# Reshaping a nanobody loop against an edge of DNA polymerase IV

The target was DNA polymerase IV from *Lactobacillus helveticus*, a DNA-copying enzyme; the chain used may be one domain of it. The binder was a nanobody, a single antibody domain that usually grips its target through three loops, CDR1 to CDR3. Every structure here was computed, and so was every change in binding: each reflects a prediction model's own judgment of the modelled interface, and nothing was measured.

Target sequence: MNKQNLLPQNDIHRRIIHLDMDAFYASVETQRNPELKNKALVIGQDPRNNGGHGVVATCNYVARKYGVHSAMPAIKAVKLIPKSELVFVRPDFKKYRSVSAKIHSFMHEITDKVESIALDEAYLDVTHNKLGQNLAVQLAIGLQRRIRTELGLNSSFGVSYNKFLAKMGSEYAKPFGRTVILPYEAKQFLGMQKIEKFPGVGPKTQEQLHEMGIYTGADLQKVADFVLIKKFANCNNKLNTFG

Starting nanobody: DVQLVESGGGLVQAGGSLRVSCAASGRTSNIKTYGWFRQAPGKEREFVAAIIVGSGSTYYADSVKGRFTISRDSAKNTVYLQMNSLKPEDTAVYYCAAINGIGFDLEALEELALYWGQGTQVTVSS

Here is the predicted structure of the unmutated complex.
């Protein structure tokens, strides 16, 4: 495989913001009931009252410290969190859609090029913007501040020249994160990331990469492409486009 | 909910050395980058040095490379700036800053900063 084919083919002049709400449903519920702030809050049905069924829709950062995460079986969350700290709240999607619509109205004041991924997550292409701002980071900071001041909610952002890096940026530092990855910084940033943070690297692929001594993006960058092709044919293109 | 307190500033002769400190307290677990900035009288605040938590990678403005060293003591949650071979041009108020995130563009670091200290005066006499 030619090393030239490993370089990103994306337009390096694009500026993409990935905006990601911090524990969105849980944050909205905490606004409704501030006493939830210090509880281990899980959004979902309480499995102790429904025969052990269901999954965690999301949870606040108190609950995350116990190892709870989205899509986890709700009964597992019960086992991980002390009973005195655990609170379940059922999701109110009508309210979440209403709040998300307000957030999207803010985004559309910046650009028409908004791609919603979920109620709590969107990409903005701000290469050209409605506000006449030359710096994408200023647009991202402004949006983050506005969401906090007008809605009382925290969000994290990543700014980069493509969606992949922008999303890794918003996930790099939560909550209330601010990450900027310009084209010449991409290799260094990816090199710092744990391999399980890369798209297409699930638990099994992570185990295989760890067995090869690959724990970071830097480790991955040192490995010959033909080794990756043999071992990881389905995810190799994603791993090789980093750089 | 993060407080940054600088200390260690003072008067020093050109060619001398000084170490300034930044003690971080509060909800510091999400801080990914600490930085030092400085502002001389009548000038805009400028980047001096940054350190990334975890990796320990360091970055310096060209004007201080080879003379200044940023470091961090994770146990004390304190960031240091060792300043050697000081020049009168280094006279400024030195500010500590913290970021929940990272930006490698030196101009972006100042804009990304969430928390700032009140500053410590460093004066270098000829």
């Amino acid at each position: 495989m030619n090393k030239q084919n490993l370089l990103p083919q994306n337009d390096i002049h694009r500026r993409i913001i990935h905006l990601d709400m911090d524990a969105f449903y849980a944050s909205v519920e905490t606004q409704r009931n501030p006493e939830l702030k210090n509880k281990a809050l899980v959004i979902g049905q309480d499995p102790r009252n429904n025969g052990g069924h269901g999954v965690v829709a999301t949870c606040n950062y108190v609950a995350r410290k116990y190892g709870v995460h989205s899509a986890m079986p709700a009964i597992k969350a019960v086992k991980l969190i002390p009973k005195s700290e655990l609170v379940f709240v059922r999701p109110d999607f009508k309210k979440y859609r209403s709040v998300s619509a307000k957030i999207h109205s803010f985004m559309h004041e910046i650009t028409d090029k908004v791609e919603s991924i979920a109620l709590d997550e969107a990409y903005l292409d701000v290469t050209h913007n409605k506000l006449g701002q030359n710096l994408a980071v200023q647009l991202a900071i402004g949006l983050q501040r506005r969401i906090r001041t007008e809605l009382g909610l925290n969000s994290s952002f990543g700014v980069s020249y493509n969606k992949f890096l922008a999303k890794m940026g918003s996930e790099y530092a939560k909550p209330f994160g601010r990450t900027v990855i310009l084209p010449y910084e991409a290799k260094q940033f990816l090199g710092m990331q744990k391999i399980e943070k890369f798209p297409g690297v699930g638990p099994k692929t992570q185990e295989q990469l760890h067995e090869m001594g690959i724990y970071t993006g830097a480790d991955l960058q040192k490995v010959a492409d033909f080794v990756l092709i043999k071992k990881f044919a389905n995810c190799n293109n994603k791993l090789n486009t980093f750089g | 909910d993060v407080q940054l307190v600088e200390s260690g500033g003072g008067l020093v002769q050109a060619g001398g050395s000084l170490r300034v400190s930044c003690a971080a307290s509060g909800r510091t677990s999400n801080i990914k980058t600490y930085g030092w900035f400085r502002q001389a009288p009548g000038k805009e605040r400028e980047f001096v040095a940054a350190i990334i938590v975890g990796s320990g990678s360091t970055y310096y403005a060209d004007s201080v490379k080879g003379r200044f060293t940023i470091s961090r003591d994770s146990a004390k949650n304190t960031v240091y700036l060792q300043m050697n071979s000081l020049k009168p041009e280094d006279t400024a108020v030195y500010y500590c800053a913290a970021i929940n995130g990272i930006g490698f563009d030196l101009e972006a670091l100042e804009e990304l900063a969430l928390y700032w200290g009140q500053g410590t005066q460093v004066t270098v006499s000829s």

Residues in both chains are numbered sequentially as shown, so the nanobody numbers do not follow an antibody scheme.

The site posed a mixed chemical problem. On the target, Y172, F189 and M192 offered greasy helical surface, while E185, Q188 and Q138 added polar groups nearby. Between them ran a strand, R178 to V180, whose backbone could pair with a binder loop. A good binder had to cover the greasy surface, satisfy that backbone and avoid stranding charge where water is excluded.

The starting nanobody did most of this with CDR3. Its N100 and I102 formed backbone hydrogen bonds to the target strand, and I102 also nestled among Y172, T179, F189 and M192. F104 lay against E185, Q188 and F189, while L112 and L114 covered the strand and its surroundings. From the other loops, K32 rested on Y172 and A173, and Y59 hydrogen-bonded to Q188.

In each trial below, a mutant was compared with the parent, meaning the best design up to that point.

## 1. G101A

The first mutation, G101A, added a single methyl group to CDR3, between N100 and I102. Predicted affinity fell sharply, and the parent was kept. G101 had made only slight contact with the target's A173, R178 and T179. With alanine there, the model no longer settled on a binding arrangement it trusted, so there were no new contacts to read. A likely reason is size: glycine has no side chain to accommodate, and this stretch of loop lay close to the target strand.

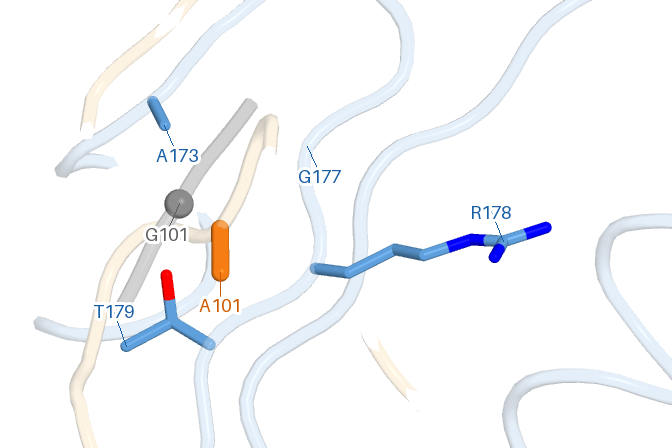
G101A in CDR3, laid onto the parent's pose, near target residues A173, G177, R178 and T179, with the old side chain gray, the new one orange and the target blue. Each close-up shows one of several predicted models, with close polar atoms joined by dashes; the description keeps to bonds found in a majority of the models.

## 2. I52M

I52M exchanged one greasy side chain for a longer, more flexible one in CDR2. The mutant was predicted to bind worse, so I52 stayed. In the parent, I52 only grazed the target's Y172 and M192; in the mutant, M52 packed firmly against M192. The contact list therefore improved while the prediction declined, and the contacts do not explain the result. One possibility is that holding a flexible methionine in place cost more than the added contact returned.

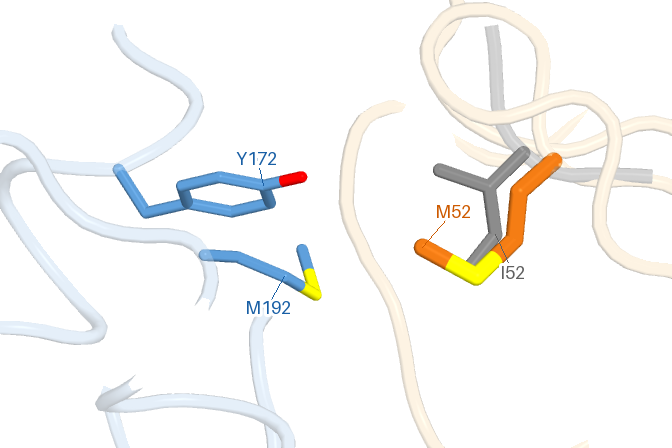
I52M in CDR2, near target residues Y172 and M192.

## 3. E111L

E111L replaced a negatively charged side chain with a greasy one toward the end of CDR3. This mutant was favored by the calculation and became the new parent, carrying L111 forward. E111 had hydrogen-bonded to the target's Q138 and packed against it. L111 kept the packing, gave up that hydrogen bond, and gained one from its own backbone to the target's R178. Glutamate pays a price when its charge is partly buried, which may be why an uncharged side chain suited this spot better.

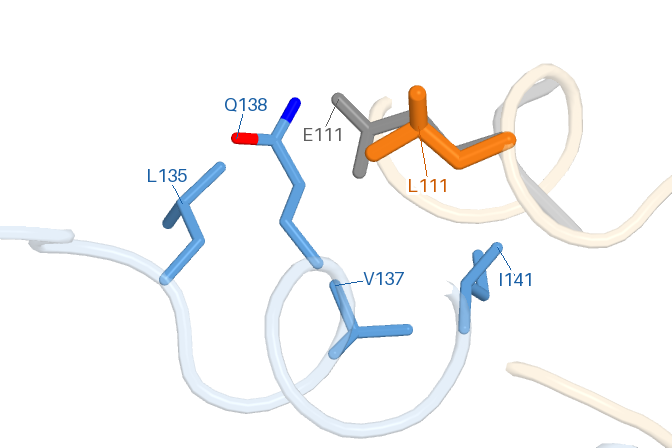
E111L in CDR3, near target residues L135, V137, Q138 and I141.

## 4. K32Y

K32Y put an aromatic ring in place of a long, positively charged side chain in CDR1. The calculation disfavored it, and K32 remained in the parent. Both side chains packed against the same target residues, Y172 and A173, so the direct contacts looked alike. The recorded difference lay elsewhere: the binder's I102 no longer packed on the target's M192. The bulkier ring may have disturbed its neighbors slightly, though the contacts give only a partial account.

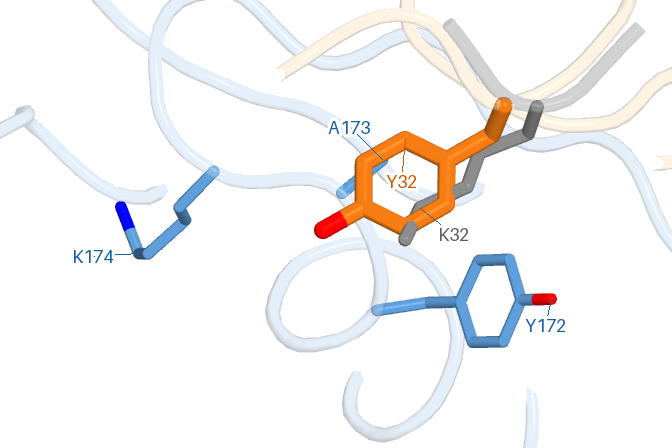
K32Y in CDR1, near target residues Y172, A173 and K174.

## 5. Y59H + L111G + L114F

This mutant combined Y59H in CDR2 with L111G and L114F in CDR3. It was predicted to bind far worse, and the parent was unchanged. Y59 had hydrogen-bonded to the target's Q188, whereas H59 merely brushed it. L111 had packed on Q138 and made a backbone hydrogen bond to R178; G111 kept only faint contact with Q138, I141 and R178. F114 still covered F176 and R178, as L114 had, and F104 gained a backbone hydrogen bond to E185. The loss of side-chain contact at 111 probably contributed, but three mutations arrived together and the blame cannot be divided.

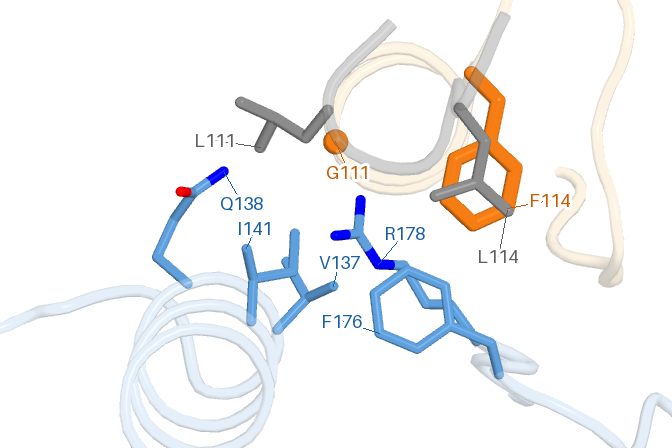
L111G and L114F in CDR3, near target residues V137, Q138, I141, F176 and R178.

## 6. K32R + I52V + L112T

Here K32R in CDR1 and I52V in CDR2 joined L112T in CDR3. Predicted affinity was essentially unchanged, and the parent was retained. The pose itself differed, so this was not a simple swap of side chains. R32 left Y172 and A173 and lightly touched Q188 instead. V52 made no steady contact, where I52 had at least grazed M192. L112 had packed on V137, F157, R178 and V180; T112 packed on V180 and L182. The new arrangement may have offset what the old one lost, but the combination does not show which mutation helped or hurt.

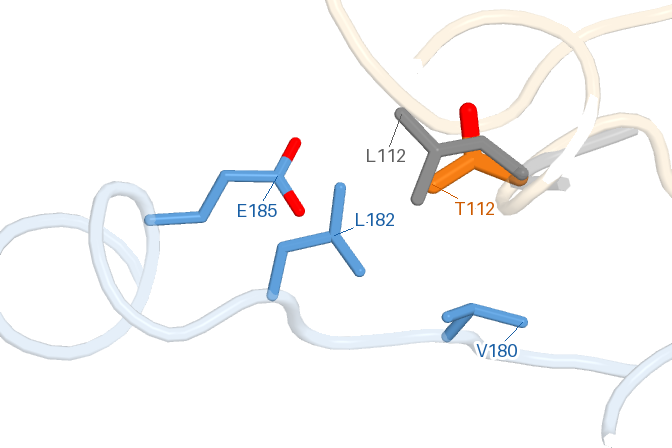
L112T in CDR3, with the old binder laid onto the new pose, near target residues V180, L182 and E185.

## 7. G101N + L112F + L114A

These three CDR3 mutations gave G101 a polar side chain, enlarged L112 and trimmed L114. The mutant was strongly disfavored by the calculation, so all three parent residues stayed. G101 had touched A173, R178 and T179 lightly, L112 had packed on V137, F157, R178 and V180, and L114 had covered F176 and R178. None of this could be compared with the mutant, because no dependable pose emerged. Added bulk at 101 may again have been a problem, as with G101A, but the other two mutations could have contributed as well.

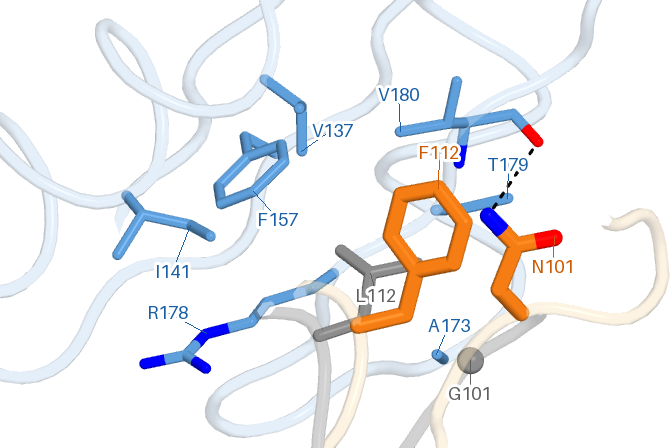
G101N and L112F in CDR3, near target residues V137, I141, F157, A173, R178, T179 and V180.

## 8. I102P

I102P placed a proline in the middle of the CDR3 segment that paired with the target strand. Predicted affinity dropped steeply, and I102 was kept. In the parent, I102 packed on Y172 and M192 while its backbone hydrogen-bonded to the backbone of V180. With proline, the model gave no binding pose worth relying on. Proline's rigid ring limits both the shape of the backbone and its capacity to hydrogen-bond, which probably made it a poor fit for a position that relied on strand pairing.

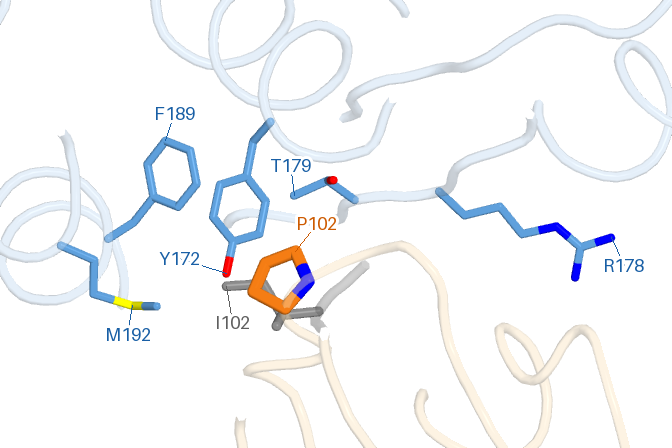
I102P in CDR3, near target residues Y172, R178, T179, F189 and M192.

## 9. L114F

L114F, seen earlier in a combination, was now tested alone. It was predicted to bind worse, though not drastically so, and L114 stayed. Phenylalanine packed on the target's F176 and R178, just as leucine had. What disappeared was the backbone hydrogen bond from the binder's L111 to R178. The larger ring may have nudged the nearby loop out of place. On its own, then, this mutation was unfavorable in the prediction, which makes it a plausible contributor to the poor result of the earlier trio.

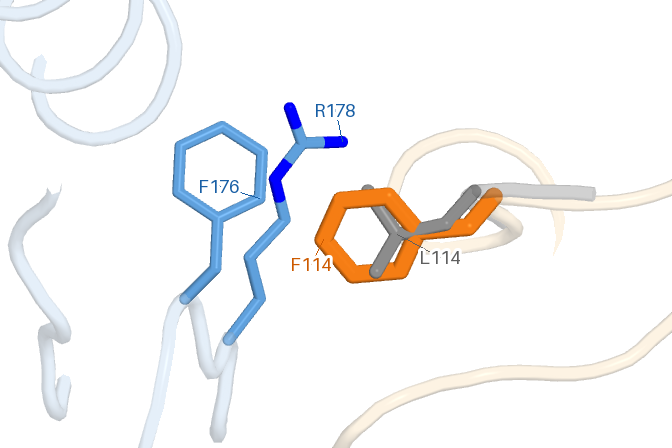
L114F in CDR3, near target residues F176 and R178.

## 10. G103A

G103A added a methyl group to CDR3 between I102 and F104. The mutant rose in predicted affinity and became the parent, now carrying A103 as well as L111. Position 103 itself hardly changed, with both residues only skimming the target's V180. The gain appeared next door, where F104 now packed on M192. The backbone hydrogen bond from L111 to R178 was lost, as it had been with L114F, so that bond alone did not decide the ranking. Alanine is less flexible than glycine and may have helped hold F104 in a useful position.

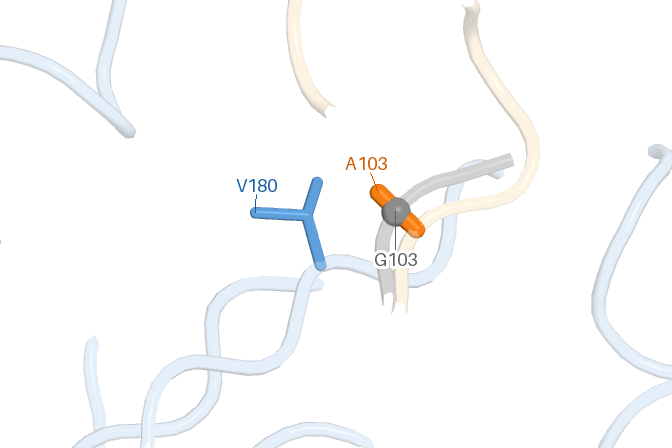
G103A in CDR3, near target residue V180.

## 11. I102V + L106G + A108L

This mutant trimmed I102 to valine, removed the side chain of L106 and enlarged A108 to leucine, all in CDR3. It was predicted to bind better, and all three mutations were carried into the new parent. V102 kept its packing on Y172 and F189, gave up M192 and gained T179; its backbone still bonded to R178 and V180, and now to T179 too. Position 106 had no steady contact before or after. At 108, packing moved from V180 to L182, while D105 lost both its packing on L182 and its backbone hydrogen bond to E185. A compact, greasy residue evidently remained compatible with position 102, but the improvement belongs to the trio and cannot be assigned to one member.

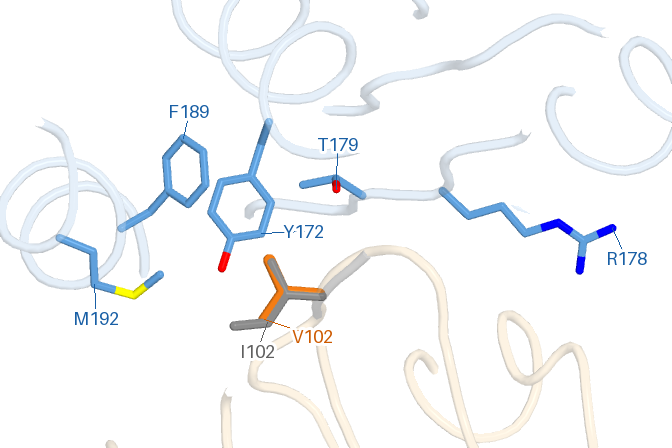
I102V in CDR3, near target residues Y172, R178, T179, F189 and M192.

## 12. I52F + G101V + L114K

I52F in CDR2 was joined by G101V and L114K in CDR3. The prediction came out far worse, and the parent stood. The pose shifted. F52 only grazed Y172, where I52 had packed on M192. V101 packed on I141 and R178, but K114 lost the steady contact that L114 had made with F176 and R178. K32 left Y172 and A173 for F176, and N100 exchanged its hydrogen bond to the backbone of P175 for a backbone one to R178. Putting a positive charge at 114, near the target's own positive R178, was probably unhelpful, although the three effects cannot be separated.

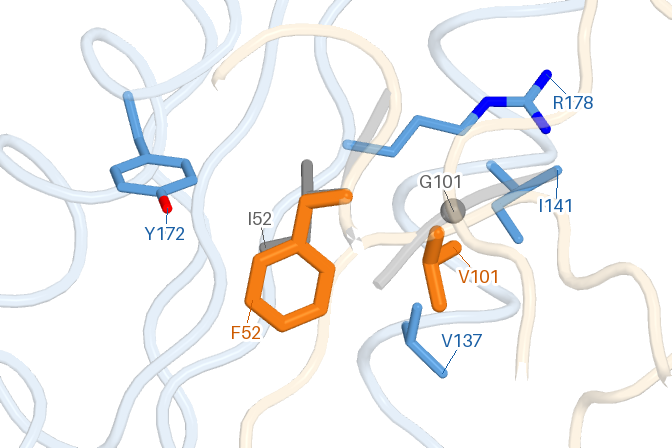
G101V in CDR3 and I52F in CDR2, with the old binder laid onto the new pose, near target residues V137, I141, Y172 and R178.

## 13. G101Y

G101Y placed a large aromatic side chain at the glycine position, this time with no other mutation. The calculation disfavored it heavily, and G101 was retained. The glycine had lightly touched Y172, A173, R178 and T179. The tyrosine mutant yielded no trustworthy pose, the same outcome as the much smaller G101A. Together, the two single mutants suggest that this position tolerated side chains poorly, whether small or large.

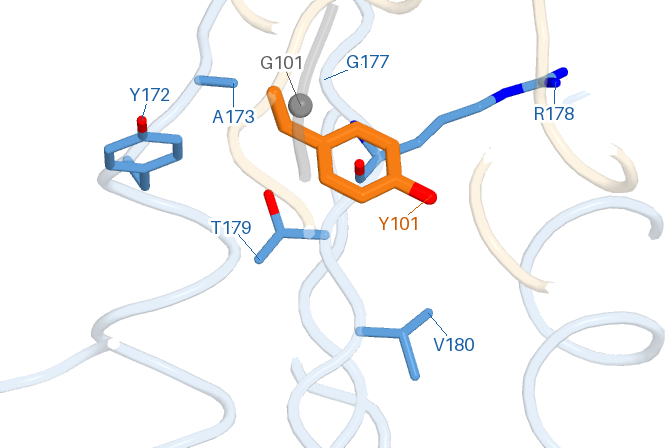
G101Y in CDR3, laid onto the parent's pose, near target residues Y172, A173, G177, R178, T179 and V180.

## 14. V102K

V102K introduced a long, positively charged side chain at the center of the CDR3 contact. Predicted affinity fell by a large margin, so V102 stayed. K102 still packed on Y172 and F189 and kept its backbone pairing with R178 and V180, but lost its packing and backbone hydrogen bond to T179. Losses spread to neighbors: I52 no longer packed on M192, and F104 let go of both F189 and M192. A charge is costly to bury in greasy surroundings, which probably explains much of the decline.

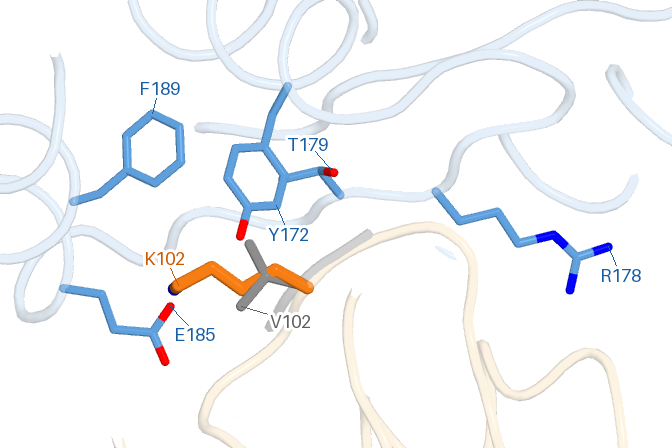
V102K in CDR3, near target residues Y172, R178, T179, E185 and F189.

## The final design

The best design was the parent left standing after V102K. It carried E111L + G103A + I102V + L106G + A108L and was predicted to bind far better than the starting nanobody, through an interface modelled with confidence.

Final nanobody: DVQLVESGGGLVQAGGSLRVSCAASGRTSNIKTYGWFRQAPGKEREFVAAIIVGSGSTYYADSVKGRFTISRDSAKNTVYLQMNSLKPEDTAVYYCAAINGVAFDGELLELLALYWGQGTQVTVSS

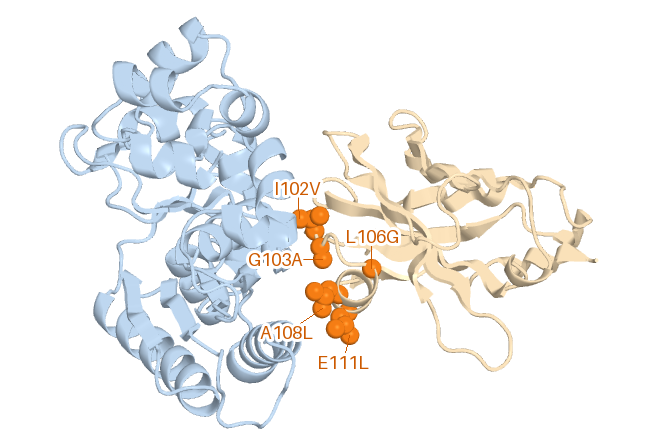
The whole final complex, with the target in pale blue, the binder in pale orange, and the side chains that differ from the start shown as orange spheres.

## What this target wants from a binder

The predictions favor a CDR3 that pairs with the target strand and presents compact, greasy side chains. Position 102 was central: it paired with R178 and V180 while covering Y172 and F189. Isoleucine and valine both served there, whereas proline and lysine were strongly disfavored. F104, never mutated, covered E185, Q188, F189 and M192, and is best left in place.

Position 101 favored glycine. Alanine and tyrosine each failed alone, and asparagine and valine appeared only in failing combinations. Glycine was not preferred everywhere, however, since alanine improved the prediction at 103. At 111, leucine was favored over glutamate. At 114, leucine was favored over phenylalanine, while alanine and lysine fared badly only alongside other mutations. L112 supplied broad greasy contact, but its replacements were never tested alone.

Outside CDR3, K32 was favored over tyrosine and I52 over methionine; the other changes at these positions came in combinations and remain uncertain. The predictions advise against bulk at 101, and against charge or proline at 102. They also show that a longer contact list is no guarantee: I52M gained packing and still ranked lower.